# A nanobody against a MoaF-like protein, side chain by side chain

Our starting design was a 125-residue nanobody, seated mainly through its CDR3 loop against a MoaF-like domain-containing protein from Pseudomonadota.

Target: MENQSPDTKPLFAGRSFRVDYEGLSAHNCYAEDGATIRYEIVSGPYAGASGEARCLWQQVGDGVYAISWQEADGATVVHLDDFVRGRSRAFFTAADLSFYRMVGALTALPE

Starting binder: EVQLVESGGRLVRTGGSLRLSCAASGYTVNTSPMGWFRQAPGKEREVVAAIGPRSGSTWYADSVKGRFTISRDNAKNTVYLQMNSLKPEDTAVYYCARIRGGYGPYPSEGRADYWGQGTQVTVSS

This is the structural model for those sequences.
């Protein structure tokens, strides 16, 4: 599994963002190469939880990325993040196959 | 060893109130999300309420919002479910569980790693 071109860093690399969906807000922090997410849940039933995963990304438009990872329990997370317009759409499949689609704000956090 | 022990379930009349307790041992309750689940006869177990670690953010299923309150007493290492305005459809075995936190919009049974043995709540007409 590999990310898009090794000579091109995604614009989110080394940066942190807040996402605000109905029922879930998180701080998503990306490593310098964009291949690892560390997150903290800031609202919702898991507020205060954190995690880390290797993530895969693909640029799908000007400032727009698909970013995905798998949780340790097998759940899958796919973001379609528009860093220009500050909007995120997320697709979450739980380990029990429940499926959620979420939309919300995507806001850069101070470095 | 992690143990969760529920207590407080009993028979109550419609409109009544009841408080359930979940005493934890083997870990500190404010270090992980915890939830109350219930299973009515012939139905799947469902999440009723959850409370997050540290800050204690709460979540409630729509069917109990405004009637049930989850809370935590860290000094007693105990989680509570205060149930008010009880209805016959609240009849179920109630379980507390420790939940593995993670990315996701709702607590689910699939993320619970330790369960109590359950306490029966029966609401009569």
């Amino acid at each position: 599994m590999e990310n898009q071109s090794p000579d091109t860093k995604p614009l989110f690399a080394g940066r942190s963002f807040r996402v605000d969906y109905e029922g879930l807000s998180a701080h998503n922090c990306y490593a310098e190469d964009g291949a690892t997410i560390r997150y903290e849940i800031v609202s919702g039933p898991y507020a205060g939880a954190s995690g880390e995963a290797r993530c895969l990304w693909q640029q799908v438009g000007d400032g727009v990325y698909a970013i995905s990872w798998q949780e340790a329990d097998g759940a899958t997370v796919v973001h379609l993040d528009d860093f220009v317009r500050g909007r995120s759409r997320a697709f979450f499949t739980a380990a029990d196959l429940s499926f959620y689609r979420m939309v919300g704000a995507l806001t850069a956090l101070p470095e | 060893e992690v143990q969760l022990v529920e207590s407080g379930g009993r028979l109550v009349r419609t409109g009544g109130s009841l408080r359930l307790s979940c005493a934890a041992s083997g870990y500190t309750v404010n270090t992980s999300p915890m939830g109350w689940f219930r299973q009515a006869p012939g139905k799947e177990r469902e999440v009723v309420a959850a409370i997050g670690p540290r800050s204690g953010s709460t979540w409630y299923a729509d069917s109990v919002k405004g009637r049930f309150t989850i809370s935590r007493d860290n000094a007693k290492n105990t989680v509570y479910l205060q149930m008010n305005s009880l209805k016959p459809e609240d009849t179920a075995v109630y379980y507390c569980a420790r939940i593995r936190g993670g990315y996701g919009p709702y607590p689910s049974e699939g993320r619970a790693d330790y369960w109590g043995q359950g306490t029966q709540v029966t609401v009569s007409s």

Every structure and binding outcome here was predicted by computer, not measured. Numbering is sequential along each chain, without antibody conventions.

The binder's Y103 reached in among the target's strands, while its P105 lay against target F92, Y100 and M102. Binder P33, P53, W59, I99, P107 and R111 gathered around the target's P45–G48 stretch, and R111 also formed a salt bridge with target D73.

## The strand surface and the loop around target Y46

If you made P105I in this binder, predicted binding went down sharply. The candidate could not be placed reliably, leaving no new contacts to examine. Proline's ring may have held the backbone in a shape suited to target F92, Y100 and M102.

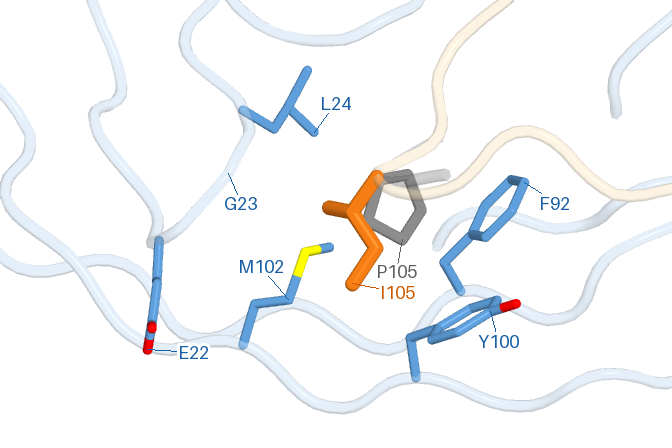
P105I near target F92, Y100 and M102, with the old side chain gray, the new one orange and target residues blue. Only one of the repeated predictions is pictured each time, with dashes for its possible hydrogen bonds; the description keeps to bonds found in a majority of the models.

With the CDR1 substitution P33V, predicted affinity rose. Valine rested on target Y46, as proline had. Elsewhere, binder Y103 and R111 gained contacts with target E71, and binder S108 made a backbone hydrogen bond to Y46 while binder I99 lost touch with it. Perhaps valine let CDR3 settle differently. This became the working design.

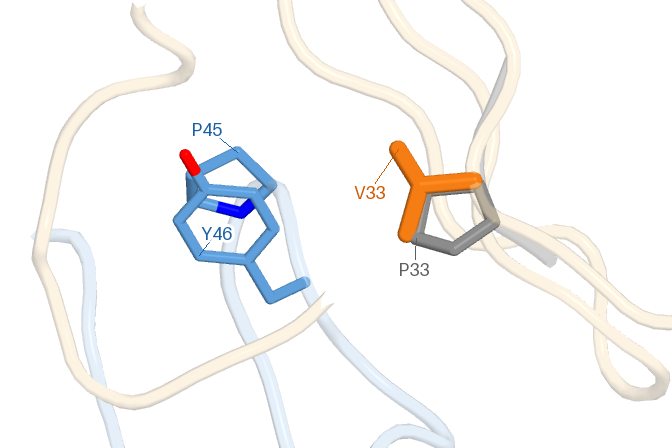
P33V beside target P45 and Y46.

Compared with the working design, the candidate carrying G104I showed a loss of predicted affinity. Glycine had only grazed the target. Isoleucine pressed against target Y46 and F92, but neighboring binder Y103 lost its backbone hydrogen bonds to target Y39 and E71, suggesting that the bulk displaced the loop.

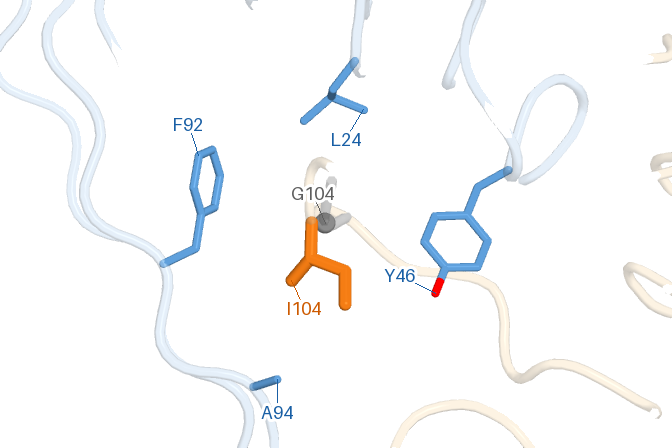
G104I with target L24, Y46, F92 and A94.

If you made T31S, computed binding stayed about where it was. Neither side chain made lasting contact with the target from this CDR1 position, and threonine was kept.

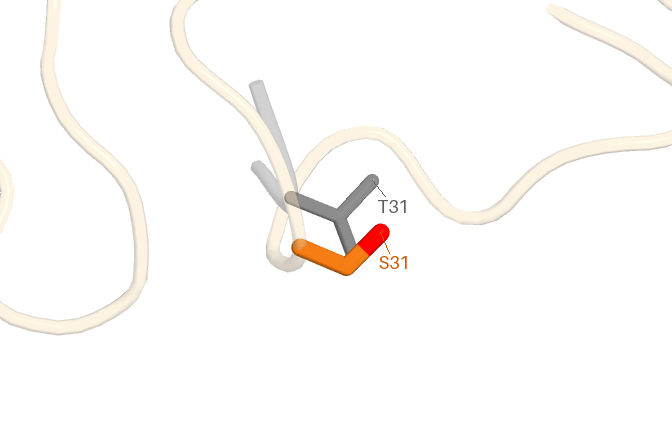
T31S, with no target residue near enough to draw.

## The strand pocket and the acidic patch

When the binder was modified through Y103M, its predicted affinity fell steeply. Tyrosine had nestled among target L24, A26, Y39, I41, W69 and V77 and hydrogen-bonded to N28. Methionine gave no dependable binding arrangement; presumably a flexible chain could not replace that broad, polar-tipped ring.

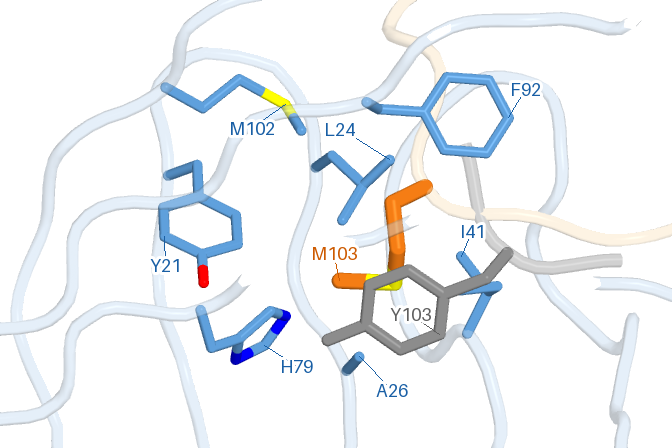
Y103M amid target Y21, L24, A26, I41 and H79.

Against the working design, R111E showed lower predicted affinity. Arginine had formed salt bridges with target E71 and D73. Glutamate still leaned on target Y46 but lost both bridges, and its negative charge probably suited this acidic patch poorly.

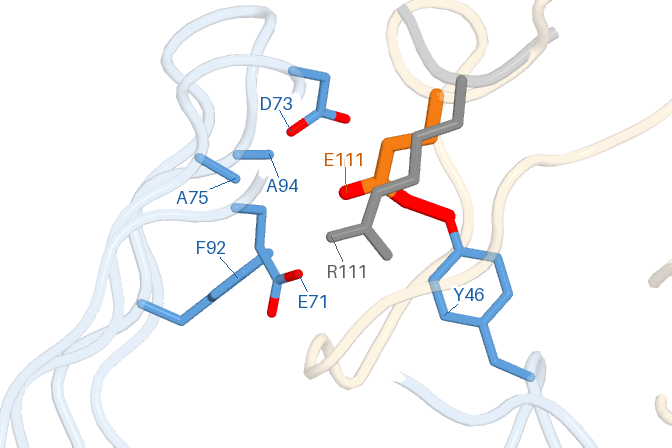
R111E near target Y46, E71 and D73.

If you made Y103L, expected binding dropped a long way. As with methionine, no trustworthy placement emerged. Leucine is hydrophobic but lacks tyrosine's reach and hydroxyl, so greasiness alone seemed insufficient for this pocket.

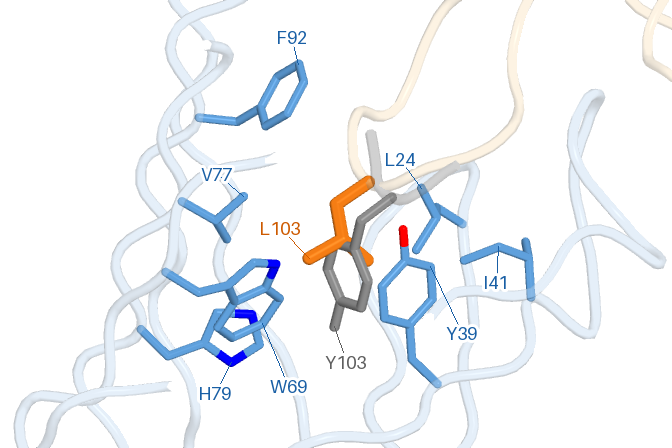
Y103L among target L24, Y39, I41, W69 and V77.

The next change was G102V, and modelled affinity fell. Valine turned glycine's glancing contacts with target Y39, I41, Y46 and A49 into firm packing. Yet binder Y103 and S108 lost their backbone hydrogen bonds to the target, which apparently cost more than the packing returned.

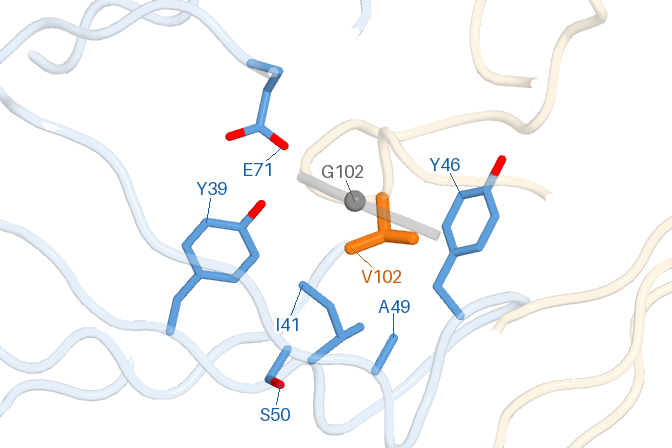
G102V beside target Y39, I41, Y46 and A49.

Relative to the working design, the G104A candidate lost predicted affinity. The added methyl group met target Y46 and F92, while binder Y103 lost its hold on target E71. Even this small side chain may have crowded the loop or disfavored a backbone bend that glycine allows.

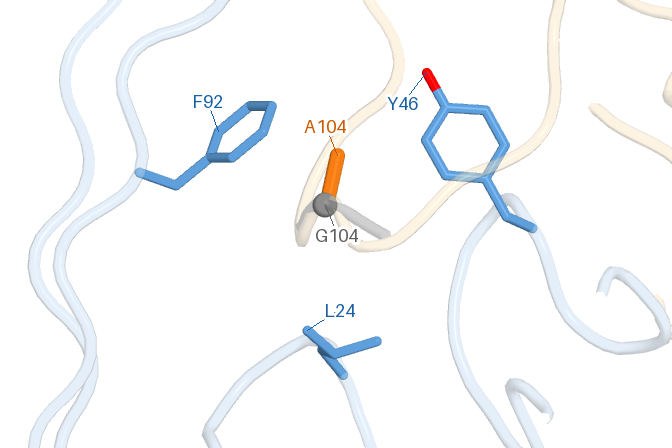
G104A with target L24, Y46 and F92.

If you made R111S, predicted binding went down. Serine hydrogen-bonded to target Y46 but could not replace the salt bridges to E71 and D73. Binder R100 paired with D73 instead, as it had with R111E, without making up the loss. Removing the long, positive side chain thus seemed harmful even without reversing its charge.

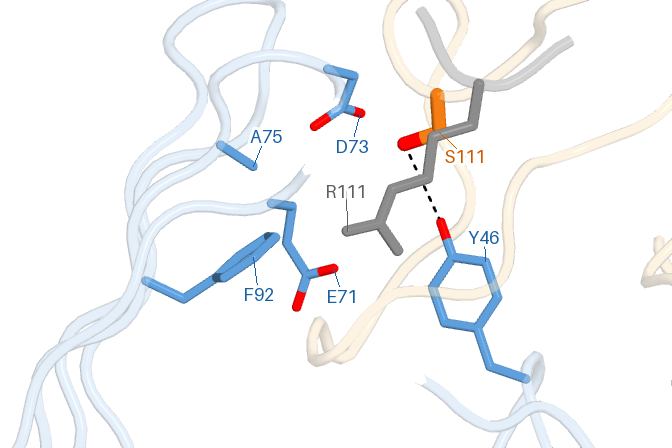
R111S near target Y46, E71 and D73.

With the binder modified through Y103F, computed affinity fell. The ring stayed in the pocket, against target Y39, W69 and their neighbors, but the hydrogen bond to target N28 disappeared. The loss was smaller than with methionine or leucine, suggesting that the ring secured the placement and the hydroxyl strengthened it.

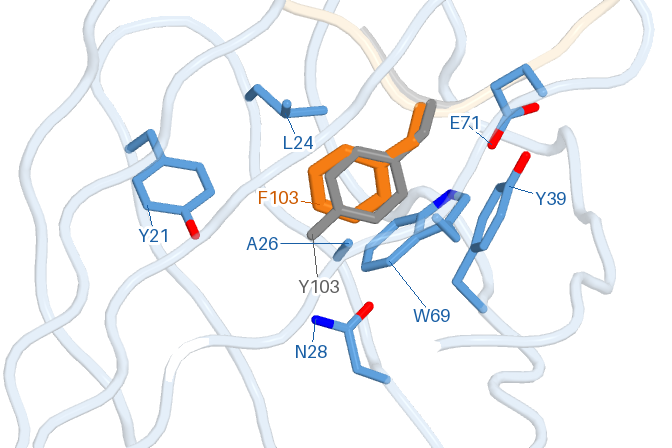
Y103F amid target L24, A26, N28, Y39 and W69.

## Along CDR3, on either side of the pocket

In comparison to the working design, the candidate carrying Y106V/G110S showed a gain in predicted affinity. Valine kept tyrosine's contact with target Y100, and serine added a hydrogen bond to target D73 where glycine had offered nothing steady. That bond was a plausible contributor, but neither substitution was tested alone. Both joined P33V in the working design.

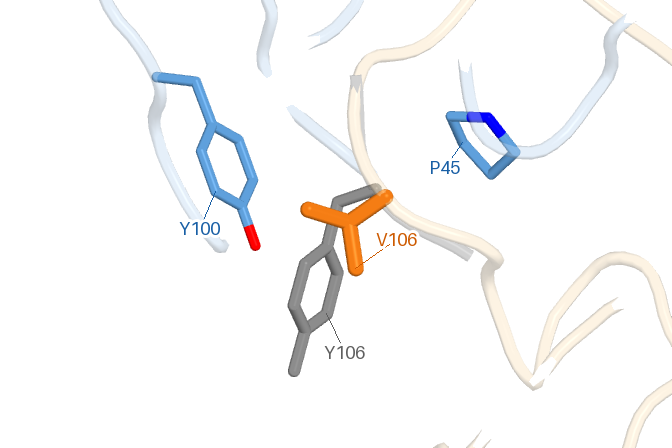
Y106V beside target P45 and Y100.

If you then made P105V/P107K, predicted binding plunged. Of P105's three target partners, valine kept only Y100. Lysine gave up P107's packing against target P45 and merely brushed Y46, and binder S110 lost its bond to target D73. Removing two prolines may have loosened the loop, though we could not apportion the blame.

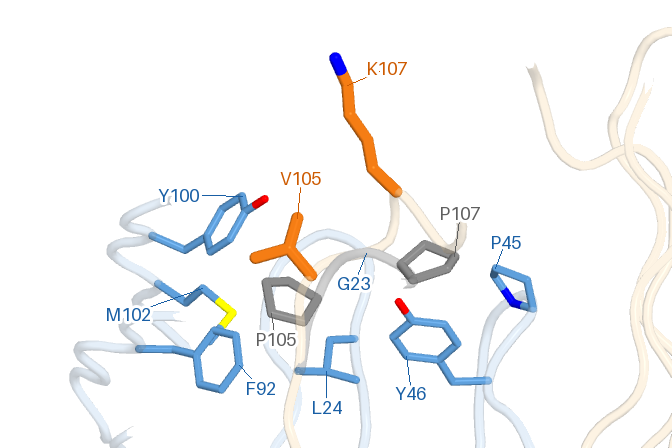
P105V/P107K with target P45, Y46, F92, Y100 and M102.

When the substitution was P105K, modelled affinity fell. Lysine retained target Y100 and M102 and hydrogen-bonded to the backbone of E22, but lost F92, while binder Y103 lost backbone hydrogen bonds. Every replacement tried here was consistent with proline helping to shape the loop.

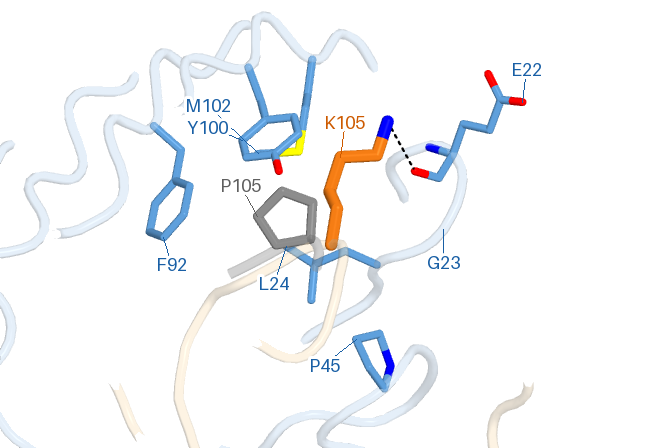
P105K near target E22, F92, Y100 and M102.

Compared with the updated working design, a candidate again carrying G104I showed a large loss of predicted affinity. Isoleucine now touched target Y100 as well as Y46 and F92, but binder Y103 once more lost its backbone bonds to target Y39 and E71. Extra packing again seemed a poor exchange.

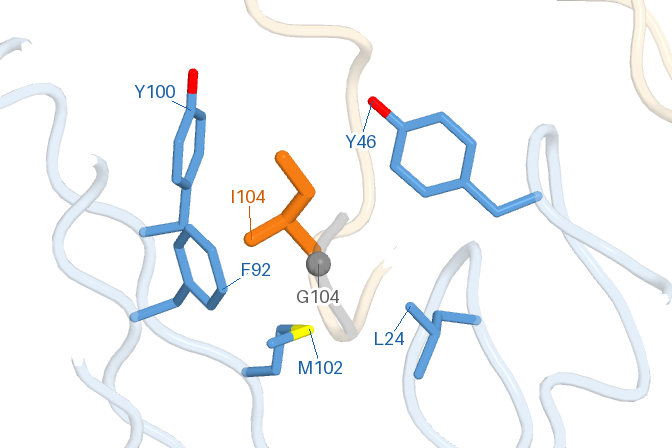
G104I among target L24, Y46, F92, Y100 and M102.

If you made G102W, expected binding went far down. Tryptophan spread across target Y46, E71, A75, V77 and A94, and binder Y103 lost those same backbone bonds. As with valine here, filling the space beside the tyrosine probably disturbed its seating.

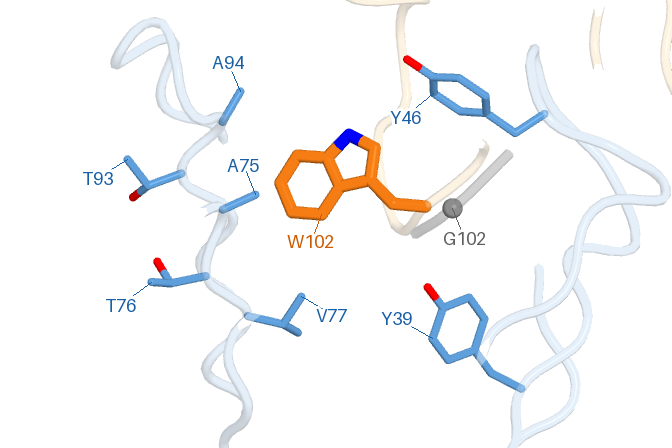
G102W with target Y39, Y46, A75, V77 and A94.

## The rim at target P45 and A47

The binder was next modified through G52A, in CDR2, and its predicted affinity rose. Glycine had scarcely reached target A47, whereas alanine packed against it. That small hydrophobic contact apparently outweighed the contacts that binder P53 and R54 lost with target G48. The substitution was carried forward.

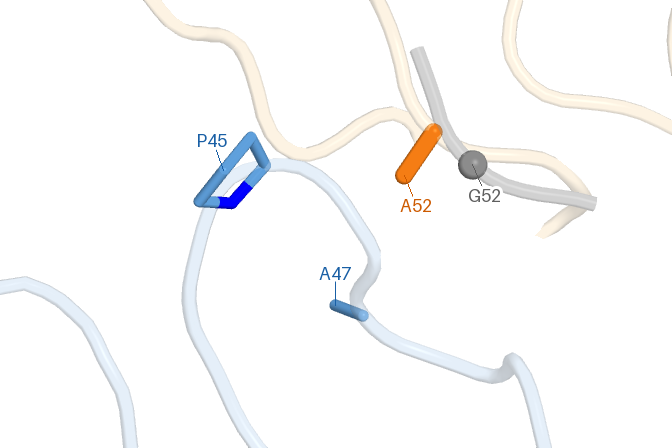
G52A beside target P45 and A47.

Against that working design, the P107I candidate showed a loss of predicted affinity. Isoleucine kept the contact with target P45 and added Y46, so the contacts did not explain the result. Proline's rigidity may have mattered, and it was retained.

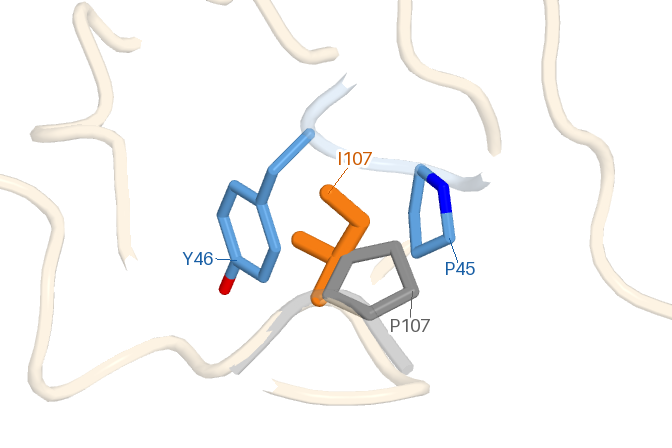
P107I beside target P45 and Y46.

## The interface as a whole

The best design carried P33V/G52A/Y106V/G110S. It had a confidently modelled interface and was predicted to bind far better than the start.

Final binder: EVQLVESGGRLVRTGGSLRLSCAASGYTVNTSVMGWFRQAPGKEREVVAAIAPRSGSTWYADSVKGRFTISRDNAKNTVYLQMNSLKPEDTAVYYCARIRGGYGPVPSESRADYWGQGTQVTVSS

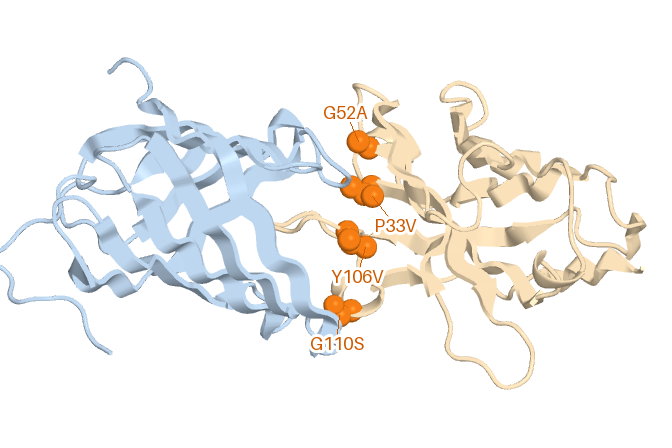
The final complex, with the target pale blue, the binder pale orange and side chains differing from the start as orange spheres.

So what did this target want? The predictions favored tyrosine at binder position 103, with its ring in the strand pocket and its hydroxyl toward target N28, flanked by glycines at 102 and 104. They favored prolines at 105, against target F92, Y100 and M102, and at 107, against target P45. At 111, they favored a long, positive side chain facing target E71 and D73.

Around that core, they favored modest side chains: binder V33 on target Y46, binder A52 on target A47, and the binder's V106/S110 pair meeting target Y100 and D73. They argued against replacing the tyrosine, those two prolines or the arginine, and against adding bulk beside the tyrosine, where new packing repeatedly came at the expense of backbone hydrogen bonds.